A nanobody against a helical surface of a cotton DOG1 domain protein

The surface this nanobody covers is formed by two helical stretches of a DOG1 domain-containing protein from Gossypium. It is largely leucine, isoleucine, valine and methionine, with glutamines and a few charged residues among them. Nothing here is measured: the structures are predicted, and every binding outcome is inferred from them.

The target sequence, possibly one domain of the protein: MMREKEQKSIKEGQRQVGAKLQAINYECGQLRRETNRIIQQTATTQIRLALMFNILKAREEGDFAKAHQLTALLREVVAMDELIAQI

The starting nanobody: QVQLVESGGGVVQPGRSLRLSCAASGSILSILLMGWYRQAPGKQRELVASIITRGGRTNYADSVKGRFTISRDNSKNTMYLQMNSLKPEDTAVYYCYALVSVPDSSGNEVLEVYWGQGTQVTVSS

Co-folded model of the target and the binder:
């Protein structure tokens, strides 16, 4: 009768809301992961740029030992970026 | 102008643990990256672990992944390396380093690398 039809309608509505909540939760998780990747990429990009500038400055000043050490660090930071990209 | 002070090295048996510390002090505007290198006799210096201050990204040499953990205490400008399940091949002098931003004579920001004196870690039976 009408009561059974109302119960089936309520159950279907509950199922649809549950599916939407799962989809929203999945999208929120994806956004959090993407945000964390951007934070990591921004931090490593800032370090890479700072290293590149200071390597050039060290070479201009004739401080080749410092330029060598900064270059070694730059290679390590670049390797970190490649690992992030591989996921 | 900036000083890195290491501690925690020593002689231990295989399978045991050590914790290294590196404290940074001096005229520091910011610390961008901290980490550890090691150099064993007759070998080139190799990266062990590093941590980028912003975001907390860590990196480890393949030979130490799962055994070593780098961490940082922002309130003390101190970095730690927890070394578990030590092996004879971990024997080396361990150097901390930091990539820091410091003021120059004009007050402008410059990037500098500082190294610790090194601390000996010996793993032998």
């Amino acid at each position: 009768m009408m009561r059974e039809k109302e119960q089936k309608s309520i159950k279907e509505g509950q199922r649809q809301v549950g599916a939407k909540l799962q989809a929203i939760n999945y999208e929120c998780g994806q956004l959090r992961r993407e945000t964390n990747r951007i934070i990591q990429q921004t931090a490593t990009t800032q370090i890479r740029l700072a290293l590149m500038f200071n390597i050039l400055k060290a070479r201009e000043e004739g401080d080749f030992a410092k330029a060598h050490q900064l270059t070694a660090l730059l290679r390590e930071v670049v390797a970190m970026d490649e690992l992030i990209a591989q996921i | 102008q900036v000083q890195l002070v290491e501690s925690g090295g020593g002689v231990v048996q295989p399978g045991r643990s050590l914790r290294l510390s590196c404290a940074a002090s001096g005229s520091i505007l910011s610390i961008l990256l901290m980490g550890w290198y090691r150099q064993a006799p007759g070998k080139q210096r190799e990266l062990v672990a590093s941590i980028i201050t912003r975001g907390g990204r860590t990196n480890y040499a393949d030979s130490v992944k799962g055994r070593f953990t780098i961490s940082r205490d922002n309130s003390k400008n101190t970095m730690y390396l927890q070394m578990n399940s030590l092996k004879p091949e971990d024997t080396a002098v361990y150097y901390c380093y930091a990539l820091v931003s410091v003021p120059d004579s004009s007050g402008n920001e410059v990037l500098e690398v500082y190294w610790g004196q090194g601390t000996q870690v010996t793993v032998s039976s």

Numbering runs sequentially along each chain and follows no antibody scheme. At the start, the binder's CDR2 lies against target Q40, Q46, I47 and M80, CDR1 touches I47, and CDR3 reaches across to L51, L70 and L73. Each step alters the baseline, the best design up to that point.

The first step combines L33V in CDR1 with L99I in CDR3, and is predicted to lower binding. Binder L33 only grazes target V77 and M80, while L99 rests against I47 and L51. Both replacements branch close to the backbone and may reach these partners less well, but the variant has no reliable placement on the target, so neither can be singled out.

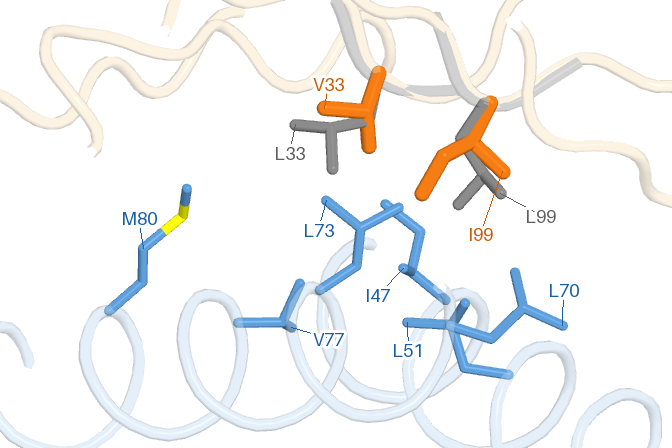
L33V and L99I laid onto the earlier pose near target I47, L51, V77 and M80, with old side chains gray, new ones orange and target residues blue. In every panel, a dashed line is a polar contact in that particular model; the description keeps to bonds found in a majority of the models.

Against the baseline, I52F with R57L, both in CDR2, likely loses on binding. Binder I52 sits between target I47 and M80, and R57 lies against Q40. A rigid ring may be too bulky at 52, though without a dependable model of the complex the leucine could equally be responsible.

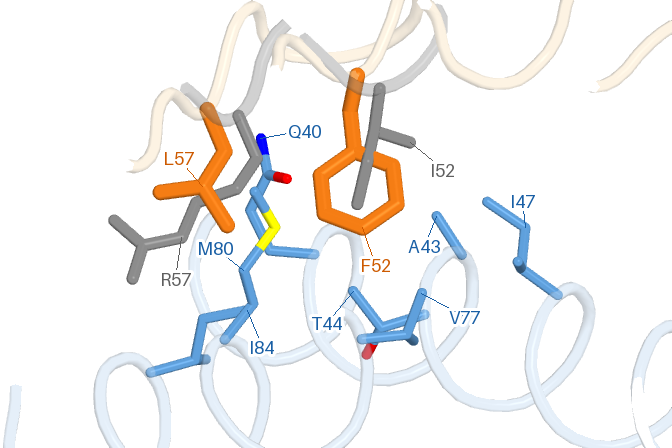
I52F and R57L with target Q40, I47 and M80.

The R57M form of the binder is predicted to grip the target far more tightly. Where arginine meets only target Q40, methionine keeps that contact and adds T44, M80 and I84. A flexible, uncharged chain probably suits this mostly nonpolar patch between the helices. Elsewhere, binder Y37 and Y97 gain hydrogen bonds to target E76, and L99 reaches L73. This becomes the baseline.

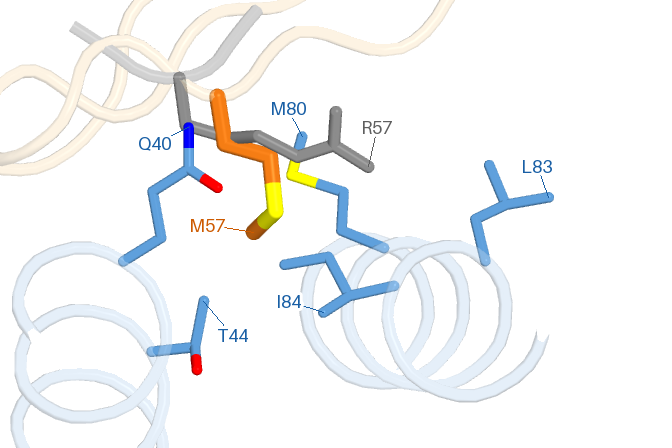
R57M among target Q40, T44, M80, L83 and I84.

The binder bearing R54G and M57R in CDR2 is expected to stick less well than the baseline. Glycine gives up R54's hydrogen bond to target Q46 and most of its contact with A43. The restored arginine touches Q40 and I84 but not T44 or M80. That fits the previous step, although the glycine's share is not separated here.

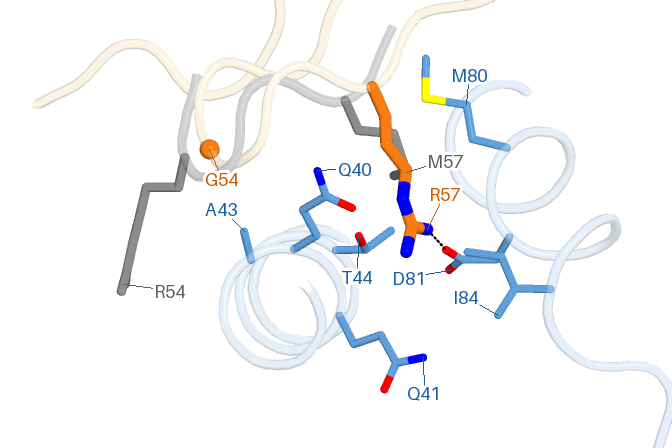
R54G and M57R near target Q40, A43, T44, M80 and I84.

With L33V and the CDR2 change S50H in place, computed binding is much weaker. In the baseline, binder L33 leans on target L73, and the small S50 just brushes E76 and M80. Valine shortens one side chain while histidine may crowd the space at the other, but the variant cannot be placed well enough to tell which matters.

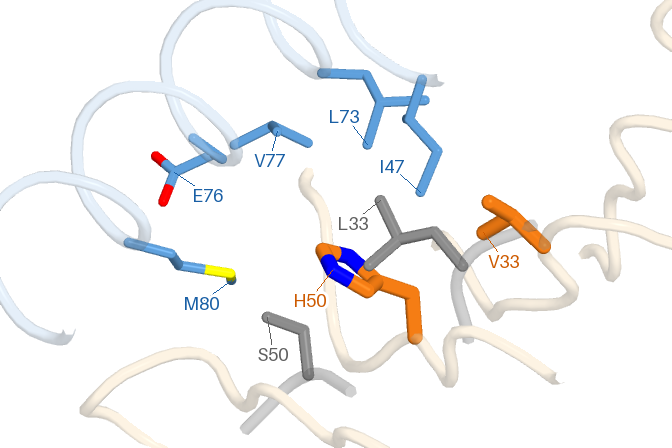
L33V and S50H beside target L73, E76 and M80.

The variant carrying L33F and the CDR2 change G55D is also severely impaired in predicted binding, and its position on the target is uncertain. A ring replaces the leucine against target L73, and a charge replaces the glycine whose backbone hydrogen-bonds to Q40. Either could upset the fit.

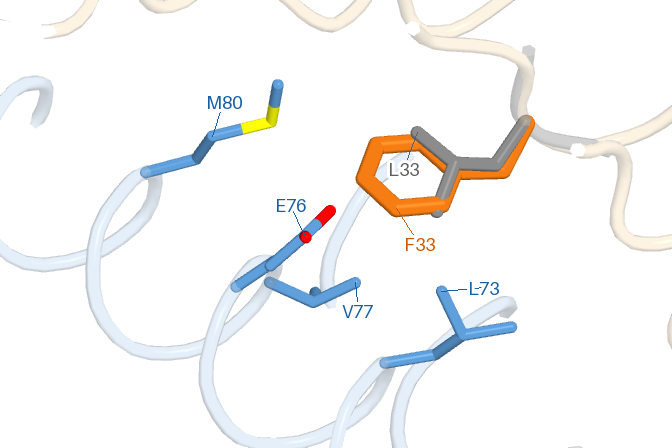
L33F with target L73, E76, V77 and M80.

Here L99I, on its own, lowers predicted binding. Leucine touches both target L51 and L73, whereas isoleucine keeps only L51. The neighbours rearrange too: binder L33 trades L73 for I47, Y37 loses its bond to E76 and L111 leaves L51, while L32 and L47 pick up Q46 and A72. The two side chains are isomers, so shape is the likely issue.

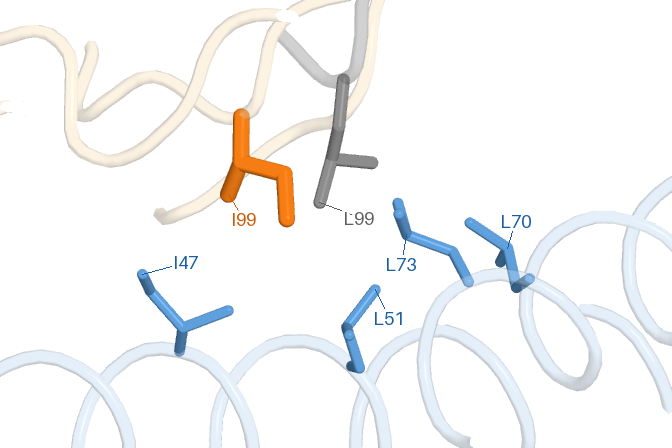
L99I among target I47, L51, L70 and L73.

S50R with the CDR3 change L111T likely loses to the baseline. Arginine makes a salt bridge with target E76 and a hydrogen bond to its backbone, but the binder shifts, and Y37 and Y97 lose their own bonds to E76. Threonine retains only A50, whereas L111 also touches L51 and N54 and makes backbone hydrogen bonds to N54 and K66. Binder G55 loses its bond to Q40 as well. The new charge pair apparently cannot pay for all this.

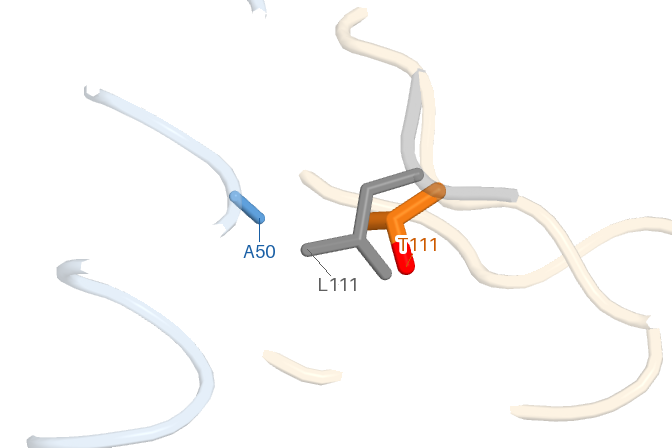
L111T beside target A50, with the old binder laid onto the new pose.

The G55N form is modelled as gripping less tightly. Asparagine lies against target Q40 and hydrogen-bonds to it, taking the place of glycine's backbone bond, while binder M57 loses touch with Q40. One polar contact is exchanged for another, possibly at the expense of the methionine's fit.

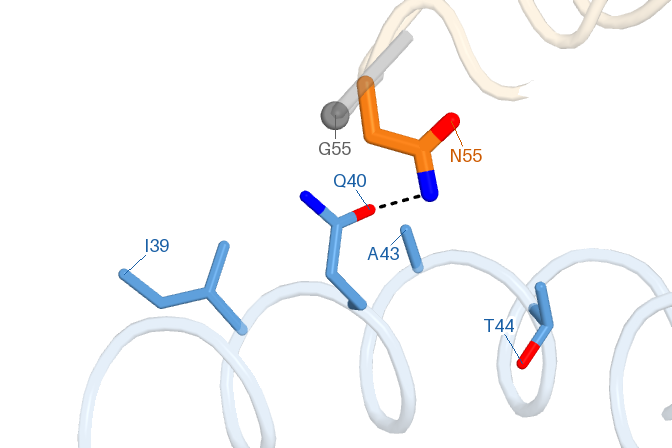
G55N near target I39, Q40, A43 and T44.

The binder bearing R54D is predicted to stick about as well as the baseline, which stays as it is. Aspartate loses the hydrogen bond to target Q46 and hardly reaches A43. Since even reversing the charge makes little difference, this arginine probably contributes little, which points to M57R as the likelier cost in their earlier pairing.

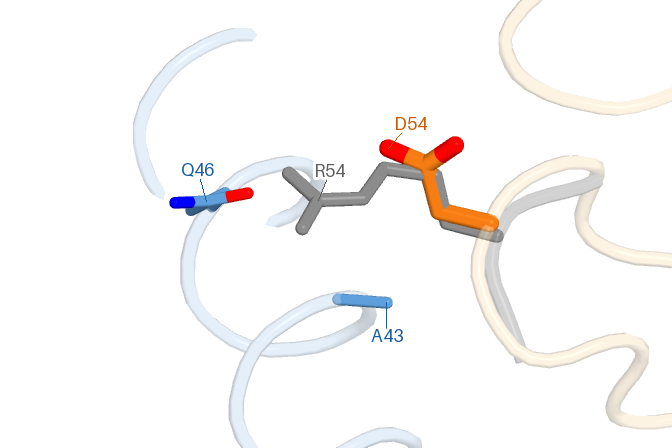
R54D with target A43 and Q46.

With S50P and L111F in place, predicted binding is stronger. Proline's nonpolar ring settles against target E76 and M80, which serine scarcely reaches. Phenylalanine keeps A50 and the backbone bond to N54, but gives up L51 and the bond to K66. The binder shifts: L33 moves from target L73 to I47, L32 and L47 gain Q46 and A72, and the bonds from Y37 to E76 and G55 to Q40 disappear. Closer packing at 50 may help, but the credit belongs to the pair, and both changes enter the baseline.

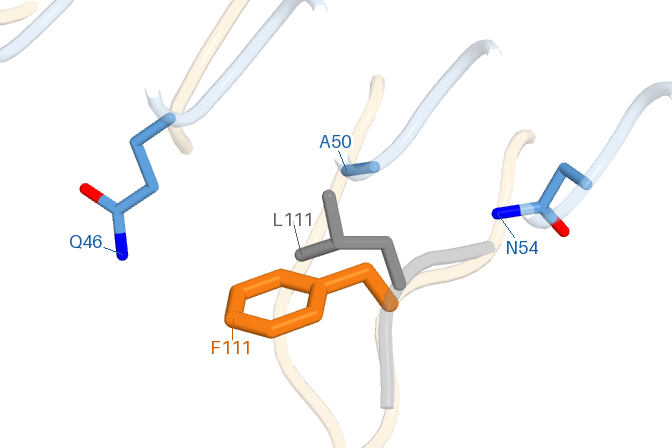
L111F near target Q46, A50 and N54, with the old binder laid onto the new pose.

Computed binding for the R54A and G55L variant is essentially unchanged. In the shifted baseline, binder R54 touches target I39 and bonds to Q40 through its backbone; alanine merely skims A43. Leucine covers Q40 and A43, where glycine offers almost nothing, while binder M57 loses L83. Gains and losses seem to cancel, and neither change is kept.

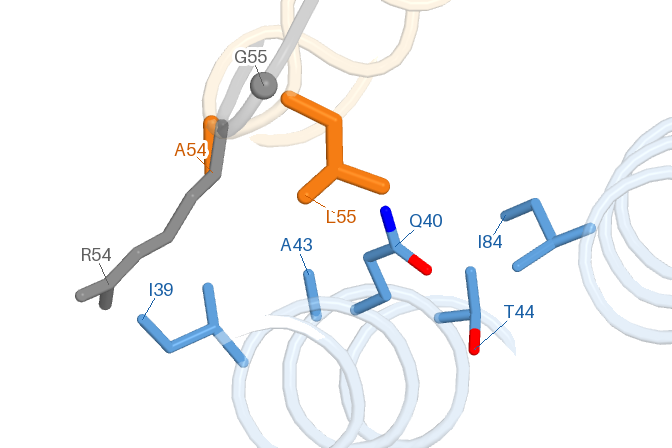
R54A and G55L near target I39, Q40 and A43.

Here I52M together with V113W in CDR3 sharply lowers predicted binding, leaving no trustworthy arrangement of the complex. Binder I52 is lodged against target I47 and M80, and V113 against L70. Both replacements remain hydrophobic, so size or shape is the probable trouble, with the much larger tryptophan an obvious but unproven suspect.

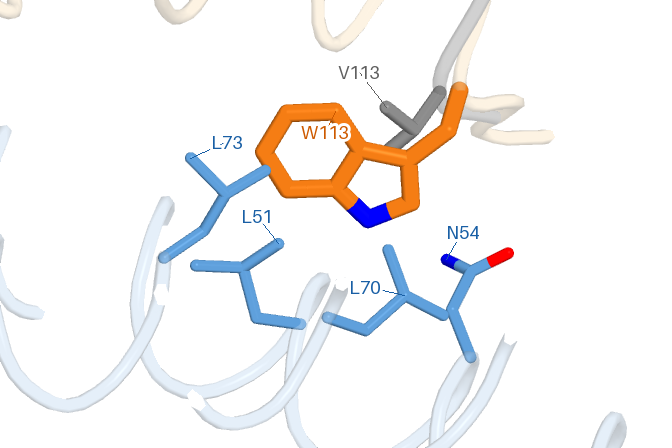
V113W laid onto the earlier pose among target L51, N54, L70 and L73.

Against the baseline, T58E in CDR2 with F111Y likely loses on binding. Threonine and glutamate alike only graze target M80. Tyrosine preserves phenylalanine's contacts with A50 and N54 and adds a hydrogen bond to Q46. The contacts do not explain this loss.

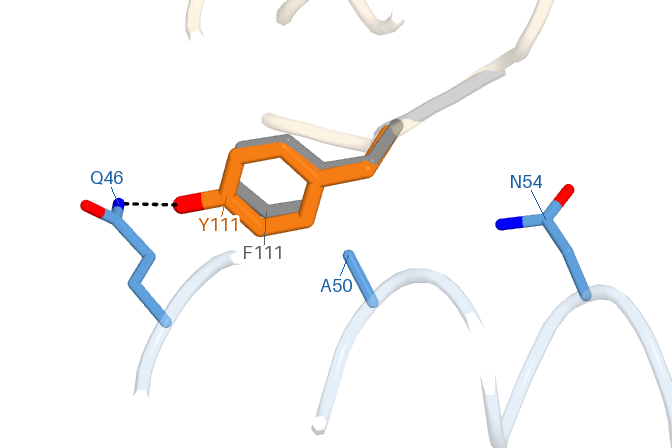
F111Y with target Q46, A50 and N54.

The G55L form, now with R54 left in place, is expected to grip about as tightly as the baseline. Leucine again covers target Q40 and A43, but binder R54 loses I39 and its backbone bond to Q40. It looks like an even trade, and the baseline keeps its glycine.

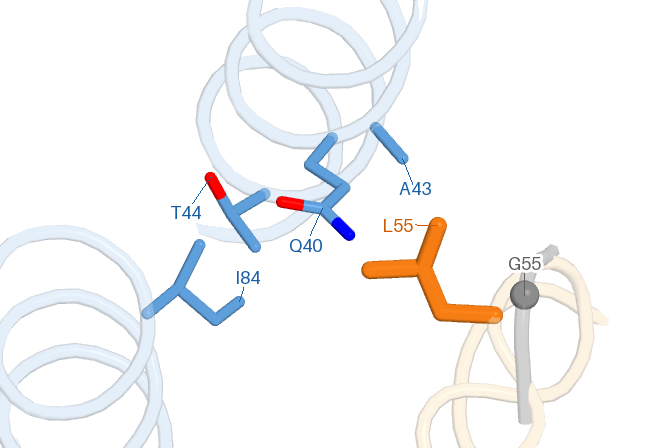
G55L near target Q40, A43, T44 and I84.

The binder bearing N59W in CDR2 is predicted to stick far worse. Asparagine hydrogen-bonds to target E76 while lying against M80. Tryptophan probably cannot reproduce that bond and may not fit the space, though the modelled complex is too uncertain to show either effect.

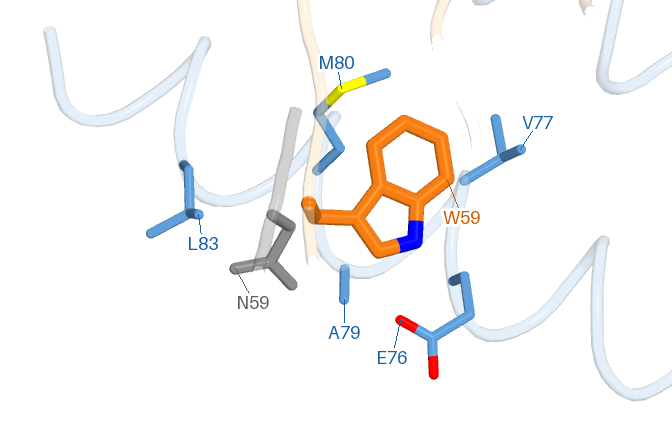
N59W among target E76, V77, A79, M80 and L83.

With L33F and G55L in place, computed binding is stronger, and both are carried forward. Phenylalanine keeps leucine's contacts with target I47 and V77 and extends to L73, bridging the helices. L55 covers I39, Q40 and A43, while binder R54 lets go of I39 and Q40, and L47 of A72. Because G55L alone ties, the ring is the likely source of the gain, at least alongside L55. Its earlier poor showing may reflect the accompanying G55D, or a baseline that lacked P50 and F111.

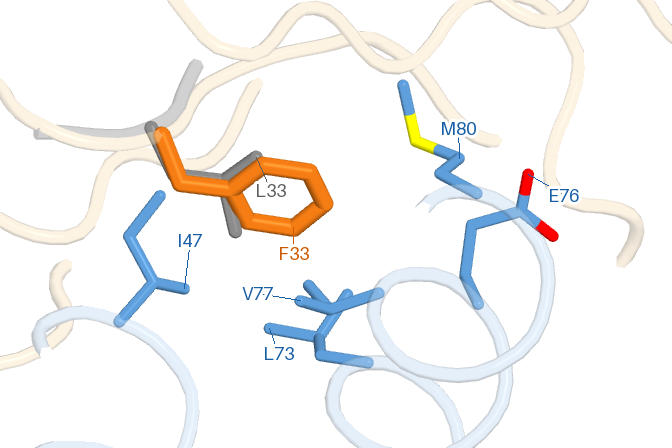
L33F among target I47, L73, E76, V77 and M80.

The L99R variant is heavily impaired in predicted binding. Binder L99 now rests on target I47 and A50, and arginine would bring a charge onto this nonpolar patch. That is a plausible reason, although no convincing complex emerges to confirm it.

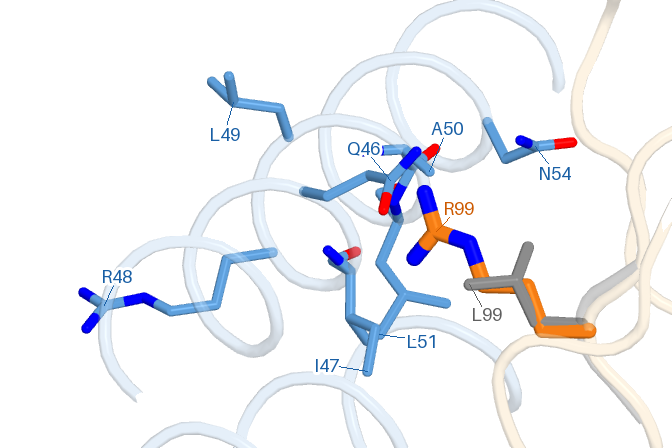
L99R laid onto the earlier pose near target I47, A50 and L51.

The best design overall therefore carries L33F, S50P, G55L, R57M and L111F. It is predicted to bind far better than the start, and its interface is modelled with confidence.

The final sequence: QVQLVESGGGVVQPGRSLRLSCAASGSILSILFMGWYRQAPGKQRELVAPIITRLGMTNYADSVKGRFTISRDNSKNTMYLQMNSLKPEDTAVYYCYALVSVPDSSGNEVFEVYWGQGTQVTVSS

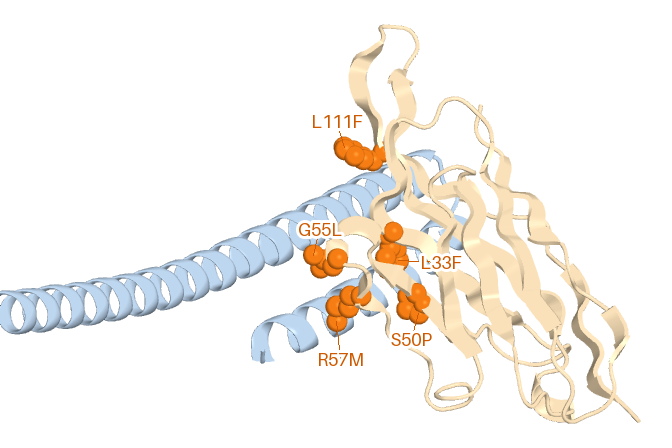
The whole final complex, with the target pale blue, the binder pale orange and side chains that differ from the start as orange spheres.

What the predictions favor on this target is well-fitted nonpolar coverage of both helices. The clearest case is methionine at binder position 57, which ends up against target M80, L83 and I84. Phenylalanine at 33 spans I47, L73 and V77, with its benefit seen in the company of P50, L55 and F111. Position 99, against I47 and A50, prefers leucine to both isoleucine and arginine. Proline at 50 and phenylalanine at 111 are favored as a pair. I52 and V113 are worth keeping, though their replacements are only tested alongside other changes.

Among the polar contacts, the predictions favor keeping the compact N59 beside target E76, whereas position 54 is tolerant and 55 accepts glycine or leucine. They argue against charge at 57 or 99, asparagine at 55 and tryptophan at 59. They also give little reason to chase extra polar bonds, since the variants with new side-chain bonds from 50 to E76, from 55 to Q40 and from 111 to Q46 all fall behind their baselines.